Minibinder mutations against a Leptospira GEVED domain-containing protein

Target, a GEVED domain-containing protein from Leptospira: ADTTSRGGQGMVKPRHYITSVKLSNVKNDSGNDCGYKDNSYLHPTVYLGATYNMVLSSEGSPSNPPKAHRWRVWIDFNRDGSFDSSEMVIQDSINDTLGGTLQKSIQIPITALTGDTKMRVSMKAVEGNEGYPRFDESFVEGEVEDYSITIKNLSF

Starting minibinder: MKEEKMILRDEGVYFLARLIEKDGKWYLTLQPMNNPEEYDSISELSPDSKEPGTKSIKFDSKEEAKAFMKKHGLEEATLEEVKKALGIQ

Backbone model:
Amino acid sequence: ADTTSRGGQGMVKPRHYITSVKLSNVKNDSGNDCGYKDNSYLHPTVYLGATYNMVLSSEGSPSNPPKAHRWRVWIDFNRDGSFDSSEMVIQDSINDTLGGTLQKSIQIPITALTGDTKMRVSMKAVEGNEGYPRFDESFVEGEVEDYSITIKNLSF
Amino acid sequence: MKEEKMILRDEGVYFLARLIEKDGKWYLTLQPMNNPEEYDSISELSPDSKEPGTKSIKFDSKEEAKAFMKKHGLEEATLEEVKKALGIQ
């Protein structure tokens, strides 16, 4: 599977973008990253079986018709370099063109492989009945951010 | 029953922790913590807990449990610190 998708990267500066991603020990506040940001230097750390509140924020400009900010987050729990549907930990929407903040609980499966793996946060600004972003989708309005999540076990 | 209740921190990751003496052994039970309100339930944390992500470690003495915490960089934190780090603003 292709993990090199670009939201608005290489396009005119998007008007809808991610402003904050918080998970565990990492809070990444950002401005407009022009569609894609590689944040793999950041290492949110999580433990097997635990539940974490993930907090996601976006901003947008007024539009007519109005847009919703549709989010998906994946973690490559089996480290096969691909994201499948079982690895999607968040699907949710901020139904406000100007953006906002959402908070969702995610659970780290006890079957996940420990070590560093990829987390992808995708937010697509959409109209009407458009759907949620695919992990490899390119789109004009929105942003994709990649992180290196560290999965640990308390077992000794 | 002898017990000690703590919040432990490892590089910005927080845990509820309870150290309990049972039958001459000491059990450190750890559970990753994602919001300050979880401290309200710390008295329910025990070696018998079945909650996912909860782990218990047996030691011959309290001193061995404390040494384990130090060896693994688990430092005590306050609830106020957790509120600043994990609380909703």
């Amino acid at each position: 599977a292709d993990t090199t998708s670009r939201g608005g990267q290489g396009m005119v500066k998007p008007r809808h973008y991610i402003t904050s991603v918080k998970l565990s020990n990492v809070k990444n506040d950002s401005g407009n990253d022009c569609g894609y940001k590689d944040n793999s230097y950041l290492h949110p750390t999580v433990y097997l079986g635990a539940t974490y509140n993930m907090v996601l924020s976006s901003e947008g400009s007024p539009s007519n018709p109005p847009k919703a900010h549709r989010w998906r987050v994946w973690i490559d729990f089996n480290r096969d370099g691909s994201f499948d549907s079982s690895e999607m930990v968040i699907q949710d929407s901020i139904n406000d063109t100007l953006g906002g903040t959402l908070q969702k609980s995610i659970q780290i499966p006890i079957t996940a492989l420990t070590g560093d793996t990829k987390m992808r946060v995708s937010m697509k600004a959409v109209e009407g009945n458009e759907g949620y972003p695919r992990f490899d989708e390119s789109f004009v309005e929105g942003e994709v951010e990649d992180y290196s999540i560290t999965i640990k076990n308390l077992s000794f | 029953m002898k017990e000690e209740k703590m919040i432990l921190r490892d590089e910005g990751v927080y845990f509820l922790a309870r150290l309990i003496e049972k039958d001459g052994k000491w059990y450190l039970t750890l559970q990753p913590m994602n919001n300050p309100e979880e401290y309200d339930s710390i008295s329910e944390l025990s070696p018998d807990s079945k909650e996912p992500g909860t782990k218990s470690i047996k030691f011959d003495s309290k001193e061995e449990a404390k040494a384990f915490m130090k060896k693994h960089g688990l430092e005590e934190a306050t609830l106020e610190e957790v509120k600043k780090a994990l609380g909703i603003q």

All structures and outcomes below are computational predictions and may not match real binding.

1. The first mutant combined Leu30Phe and His72Trp. The binder's Leu30, in strand 3, had packed against target Leu154, and His72, in helix 2, against target Phe156. The mutant ranked far worse than the starting design, which remained the incumbent. It could not be placed reliably on the target, perhaps because two larger rings crowded the same patch.

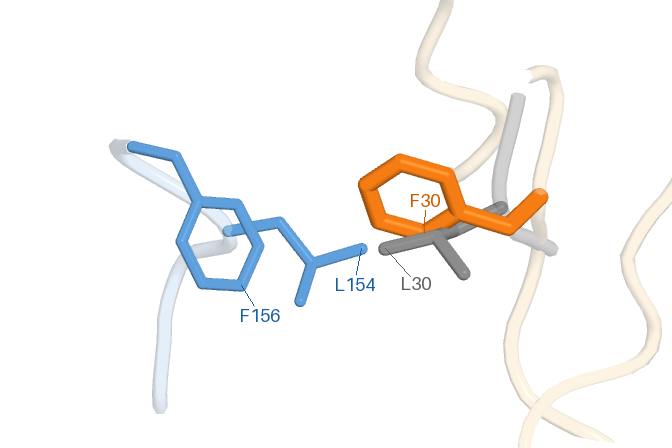
Leu30Phe near target Leu154 and Phe156, with the old side chain in gray, the new one in orange and target residues in blue. Each close-up shows one of several predicted models, with close polar atoms joined by dashes; the text counts only contacts that most of the models share.

2. Val13Ile was paired with Leu86Ile. Val13, in strand 2, had rested against target Asn25, Thr45 and Tyr47, while Leu86, in helix 3, only grazed target Lys22 and Ser24. The pair was expected to hurt and was dropped. Its binding mode was uncertain, so the contacts offered no explanation.

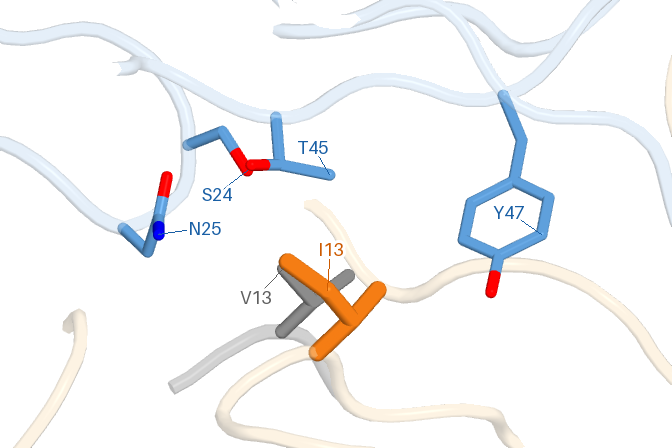
Val13Ile with target Ser24, Asn25, Thr45 and Tyr47.

3. Glu11Gln and Asn34Ala changed two binder loops. Glu11 had brushed target Asn25, and Asn34 had hydrogen-bonded to the backbone of target Thr51 and packed on Tyr52. This mutant ranked worse than the incumbent. No dependable complex emerged. Alanine has no side-chain hydrogen bond to offer, which may have mattered, as may the charge lost at position 11.

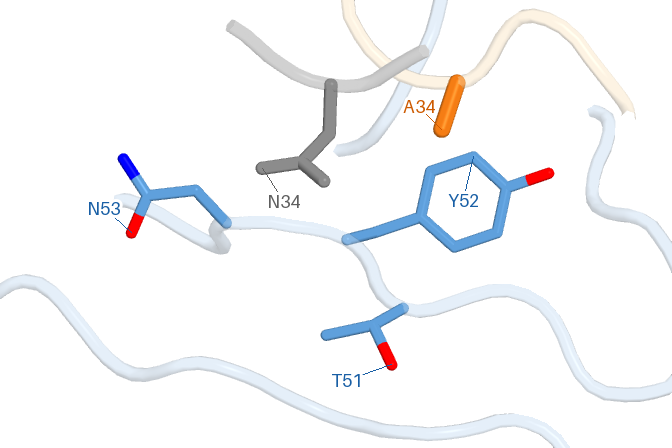
Asn34Ala with target Thr51, Tyr52 and Asn53.

4. Asp10Thr came with Val13Ser. Asp10, in strand 1, had only slight contact with target Tyr47 and Lys152, while Val13 lay against target Asn25, Thr45 and Tyr47. Expected to be a stronger binder, the mutant became the incumbent. The binder shifted so that Thr10 packed on Tyr47, and Ser13 packed on Tyr47 and Tyr52 and hydrogen-bonded to the latter. Binder Glu11 gained hydrogen bonds to target Ser24 and Tyr47 and packing on Thr45, though binder Asn34 left Tyr52. A small hydroxyl side chain plausibly suited the two tyrosines, but the credit belonged to the pair.

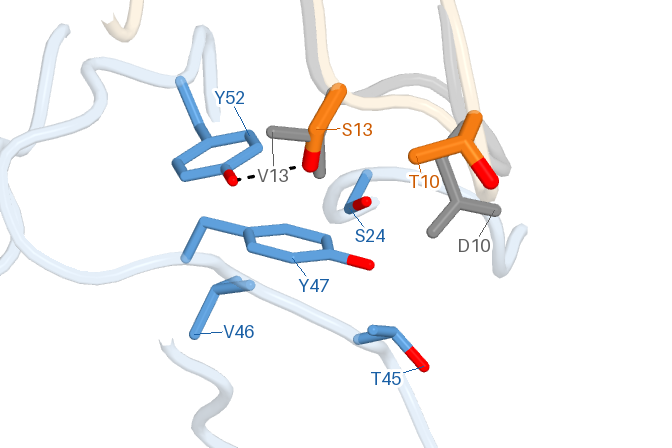
Val13Ser and Asp10Thr with target Ser24, Thr45, Val46, Tyr47 and Tyr52, the old binder overlaid on the new pose.

5. Phe68Leu and Gln89Asp followed. Phe68, in helix 2, had packed on target Phe156, and the binder's terminal Gln89 had no lasting contact. The mutations were expected to help, and both were carried forward. Leu68 still met Phe156, now joined by binder Leu74, while Asp89 stayed free of the target. The smaller leucine may have let the target's ring settle among more neighbors, though an effect of the added charge could not be excluded.

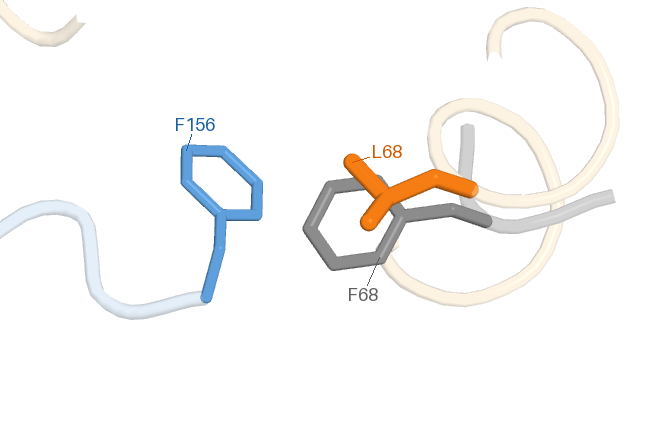
Phe68Leu beside target Phe156.

6. This mutant carried Lys55His and Leu86Val. Lys55, in strand 4, had lightly touched target Leu154 and Phe156, and Leu86 now skimmed target Thr51 and Asn53. It ranked far below the incumbent. His55 made no consistent contact, and Val86 only grazed Asn53. Both replacements had less reach, but the loss of such light contacts did not readily explain so large a drop.

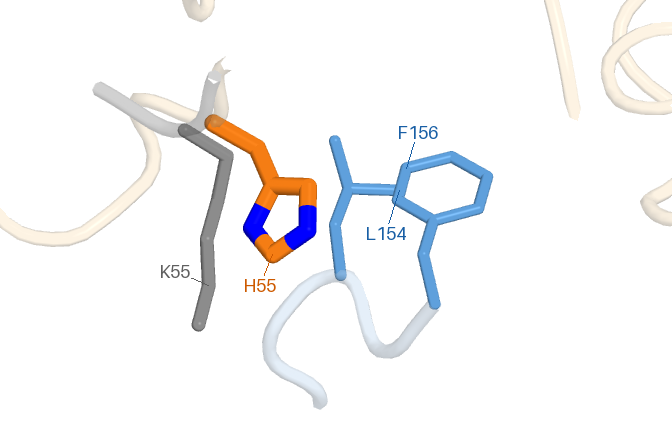
Lys55His with target Leu154 and Phe156.

7. Glu11Lys and Pro52Glu altered the charge of two loops. Glu11 had formed a salt bridge with target Lys152, hydrogen-bonded to Tyr47 and, through its backbone, to Ser24, and packed on Thr45 and Lys152. Binder Pro52 had rested on target Ile110. The result was expected to be a much weaker binder and was discarded. Its placement was unreliable. Lysine would probably repel Lys152, and glutamate would put a charge against the nonpolar Ile110.

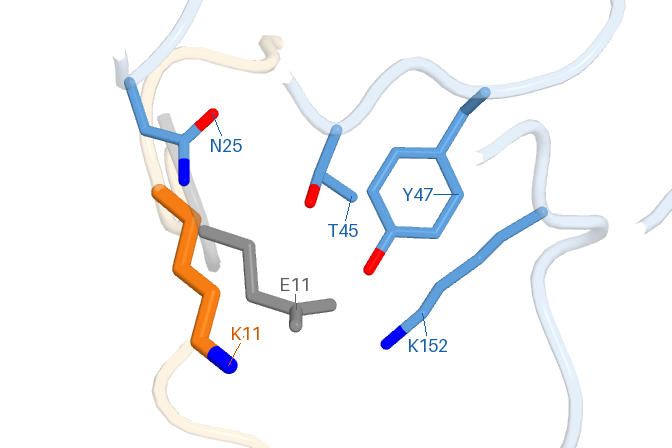
Glu11Lys with target Asn25, Thr45, Tyr47 and Lys152.

8. Ser13Ala and Phe15Leu both fell in strand 2. Ser13 had packed between target Tyr47 and Tyr52, hydrogen-bonding to Tyr52, and Phe15 had contacted target Tyr47 and Leu154. Together they were expected to hurt badly, so the incumbent stood. Ala13 scarcely reached the tyrosines, and Leu15 kept only Leu154. Binder Glu11 also lost its packing on Thr45, and binder Leu30 on Leu154. Removing both the hydroxyl and the ring probably loosened the hold around Tyr47.

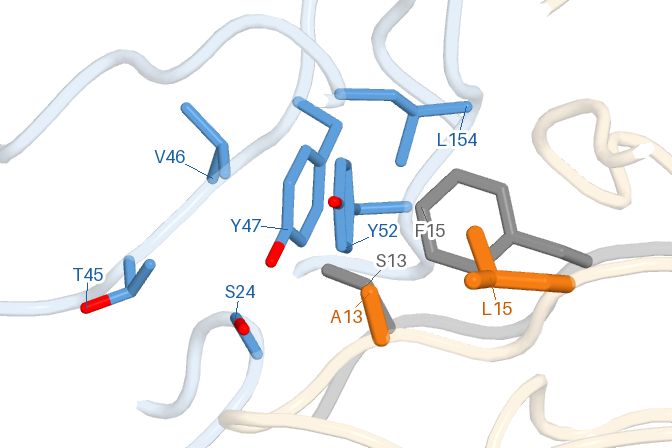
Ser13Ala and Phe15Leu with target Ser24, Thr45, Val46, Tyr47, Tyr52 and Leu154.

9. Ser13Asn was combined with Leu68Val, replacing the serine at the target's tyrosines and the leucine on target Phe156. The mutant ranked far worse and was not kept. Val68 still touched Phe156, and Asn13 packed on Tyr47 and hydrogen-bonded to target Ser24, Tyr52 and the Thr45 backbone. However, the binder moved, and its Glu11 lost contacts with Ser24, Thr45 and Tyr47. The larger asparagine seemed to gain its bonds at the expense of Glu11, although the shorter valine may also have contributed.

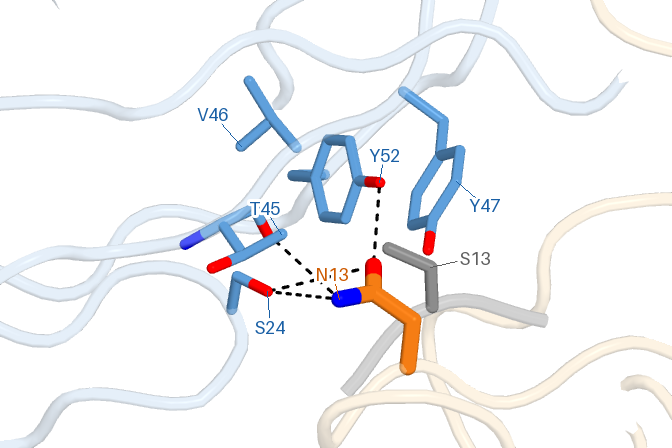
Ser13Asn with target Ser24, Thr45, Val46, Tyr47 and Tyr52.

10. Lys55Phe and Gly87Gln enlarged two marginal residues. Lys55 had brushed target Leu154 and Phe156, and the loop residue Gly87 had grazed target Asn53 and Gln103. A much weaker binder was expected, and the incumbent stayed. Phe55 packed on Leu154, Ser155 and Phe156, and the Gln87 backbone hydrogen-bonded to Asn53. Yet binder Leu30 lost Leu154 and binder Leu74 lost Phe156, suggesting that the new ring displaced existing packing.

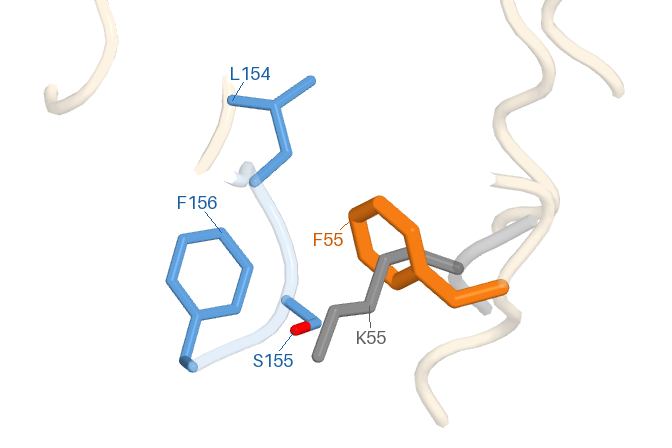
Lys55Phe with target Leu154, Ser155 and Phe156.

11. Ile57Val was made alongside Leu86Phe. Ile57, in strand 4, had packed on target Phe156, while Leu86 made only glancing contact with target Thr51 and Asn53. The mutant ranked better and took over as the incumbent. Val57 retained Phe156, and Phe86 packed on Thr51. Binder Met33 formed a backbone-to-backbone hydrogen bond with Thr51, while binder Asn34 gave up its bond to that backbone and gained one to target Gln107. Binder Lys55 hydrogen-bonded to the Leu154 backbone. More reach at 86 and less bulk at 57 may together have seated the binder more closely.

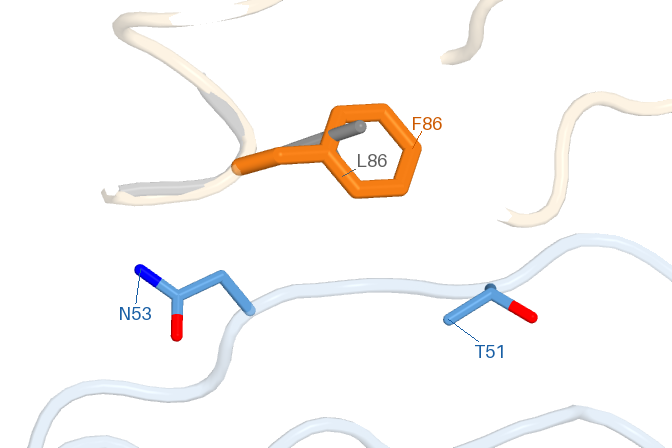
Leu86Phe with target Thr51 and Asn53.

12. Glu11Thr and Phe15Thr introduced two threonines. Glu11 had engaged target Ser24, Thr45, Tyr47 and Lys152, and Phe15 had spanned target Tyr47 and Leu154. These changes were expected to hurt severely and were dropped. The prediction gave no trustworthy arrangement of the two proteins. Short, neutral threonine could presumably replace neither the salt bridge nor the broad aromatic surface.

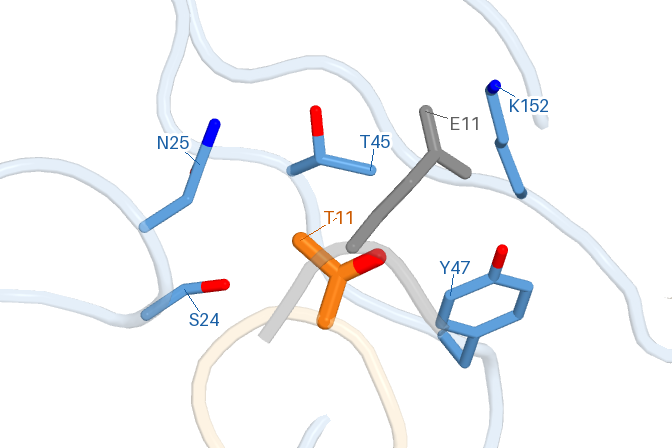
Glu11Thr with target Ser24, Asn25, Thr45, Tyr47 and Lys152.

13. Leu30Phe was tried again, this time with Leu68Phe. Leu30 had packed on target Leu154 and Phe156, and Leu68 on Phe156. The mutant ranked worse than the incumbent. Both rings kept those partners, but binder Val57 lost Phe156, Lys55 lost its bond to Leu154, and Asn34 lost its packing on target Thr51. As in the first mutant, extra bulk around the target's C-terminal residues seemed to fit poorly.

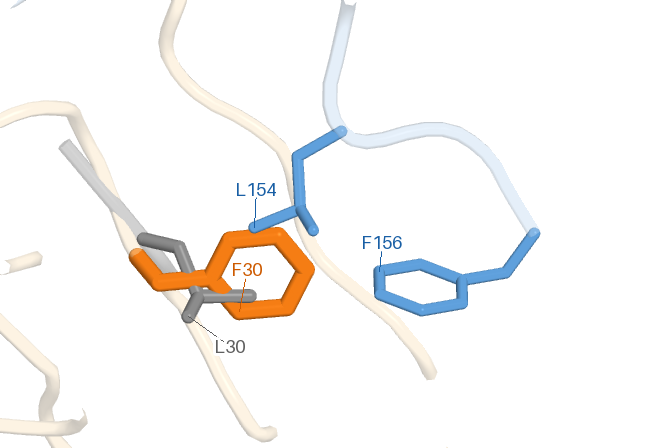
Leu30Phe with target Leu154 and Phe156.

14. Ser13Pro was paired with Asn34Ser. Ser13 had contacted target Tyr47 and Tyr52, while Asn34 hydrogen-bonded to target Thr51 and Gln107 and packed on Thr51. The mutant was expected to be a far weaker binder and was set aside. It could not be positioned with confidence. Proline lacks the hydroxyl and may have distorted the strand, and serine may have been too short to bridge Thr51 and Gln107.

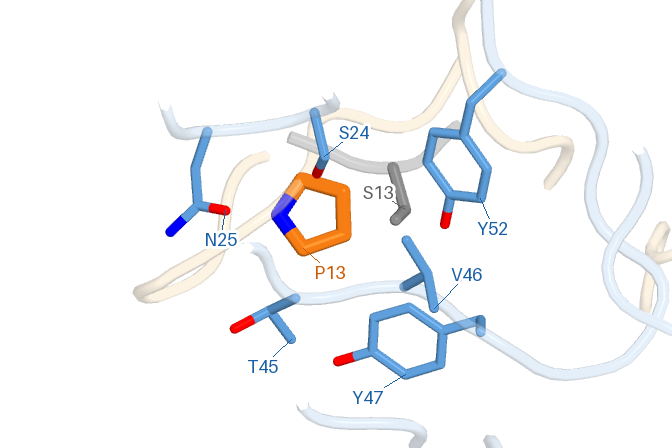
Ser13Pro with target Ser24, Asn25, Thr45, Val46, Tyr47 and Tyr52.

15. Phe15Met and Asn34Phe replaced the ring on target Tyr47 and Leu154 and the amide bonded to target Thr51 and Gln107. The combination ranked far worse, leaving the incumbent in place. No reliable binding mode was found. Flexible methionine was probably a poor substitute for a flat ring, and phenylalanine could not make the amide's hydrogen bonds.

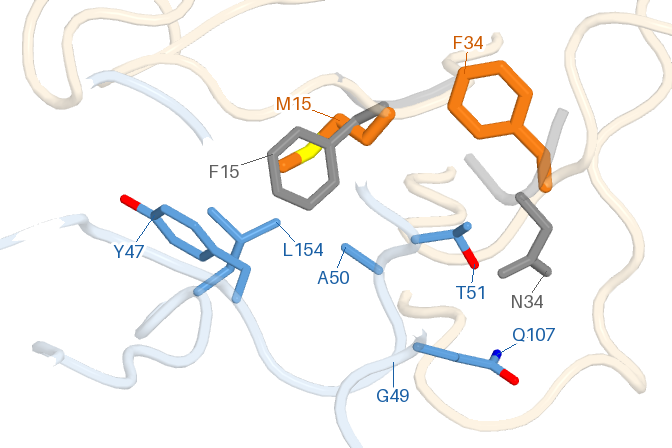
Asn34Phe and Phe15Met with target Tyr47, Gly49, Ala50, Thr51, Gln107 and Leu154, the mutant overlaid on the earlier design's pose.

16. Gly12Ala came with Asn34Glu. The loop residue Gly12 had lain close to target Ser24, Asn25 and Tyr52, and Asn34 had linked target Thr51 and Gln107. The pair was expected to hurt greatly and was not adopted. The modeled complex was too uncertain to interpret. A methyl group may have strained the loop, while glutamate is longer than asparagine and, when charged, cannot donate a side-chain hydrogen bond.

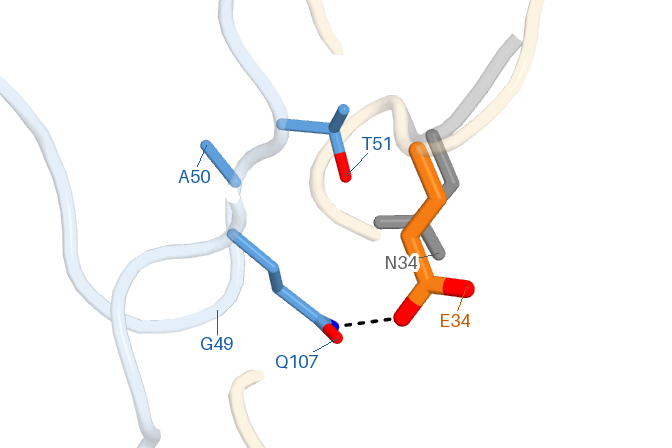
Asn34Glu with target Gly49, Ala50, Thr51 and Gln107.

17. Phe15Tyr and Leu30Val changed neighboring strands. Phe15 had packed on target Tyr47 and Leu154, and Leu30 on target Leu154 and Phe156. This mutant ranked far worse than the incumbent. Tyr15 kept only Leu154, and Val30 only Phe156. Binder Lys55 gained packing on Phe156, but Met33 lost its backbone bond to target Thr51. Each original side chain had bridged two target residues, and even similar replacements apparently lacked the shape to do so.

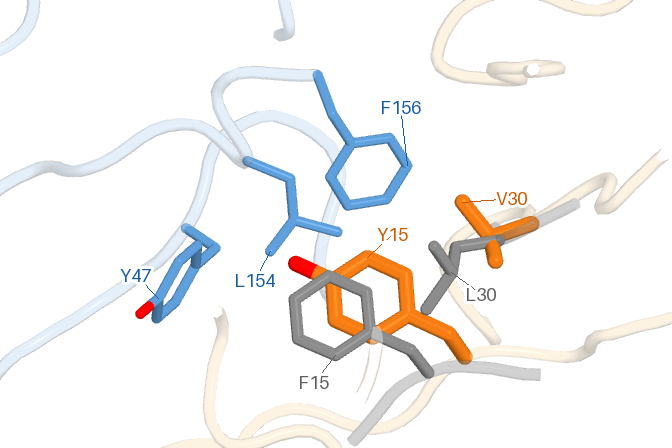
Phe15Tyr and Leu30Val with target Tyr47, Leu154 and Phe156.

The best design was mutant 11, which carried Asp10Thr, Val13Ser, Ile57Val, Phe68Leu, Leu86Phe and Gln89Asp. It ranked far better than the starting design, and its interface was predicted with confidence.

Final sequence: MKEEKMILRTEGSYFLARLIEKDGKWYLTLQPMNNPEEYDSISELSPDSKEPGTKSVKFDSKEEAKALMKKHGLEEATLEEVKKAFGID

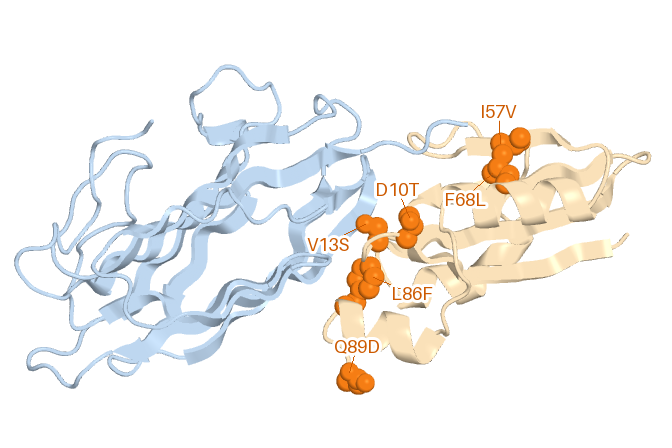
The whole final complex, with the target in pale blue, the binder in pale orange and side chains that differ from the start as orange spheres.

Because mutations came in pairs, preferences at single positions remained inferences. Around target Tyr47, Tyr52 and Lys152, the predictions favored threonine at binder position 10, glutamate at 11 for the salt bridge, a small hydrogen-bonding serine at 13, and phenylalanine at 15 to span Tyr47 and Leu154. At target Leu154 and Phe156, they favored moderately sized aliphatic side chains (Leu30, Val57, Leu68 and Leu74), supported by His72 and by Lys55 bonding to the target's backbone. At target Thr51 and Gln107, they favored the Met33 backbone, an amide at 34 and a ring at 86, with binder Pro32 resting on target Gly49 and Ala50 and binder Pro52 on Ile110.

The predictions disfavored additional aromatic bulk around Phe156, loss of the negative charge at 11, and every tested replacement of Ser13, Phe15, Leu30 or Asn34. New contacts did not pay off when they came at the cost of established ones.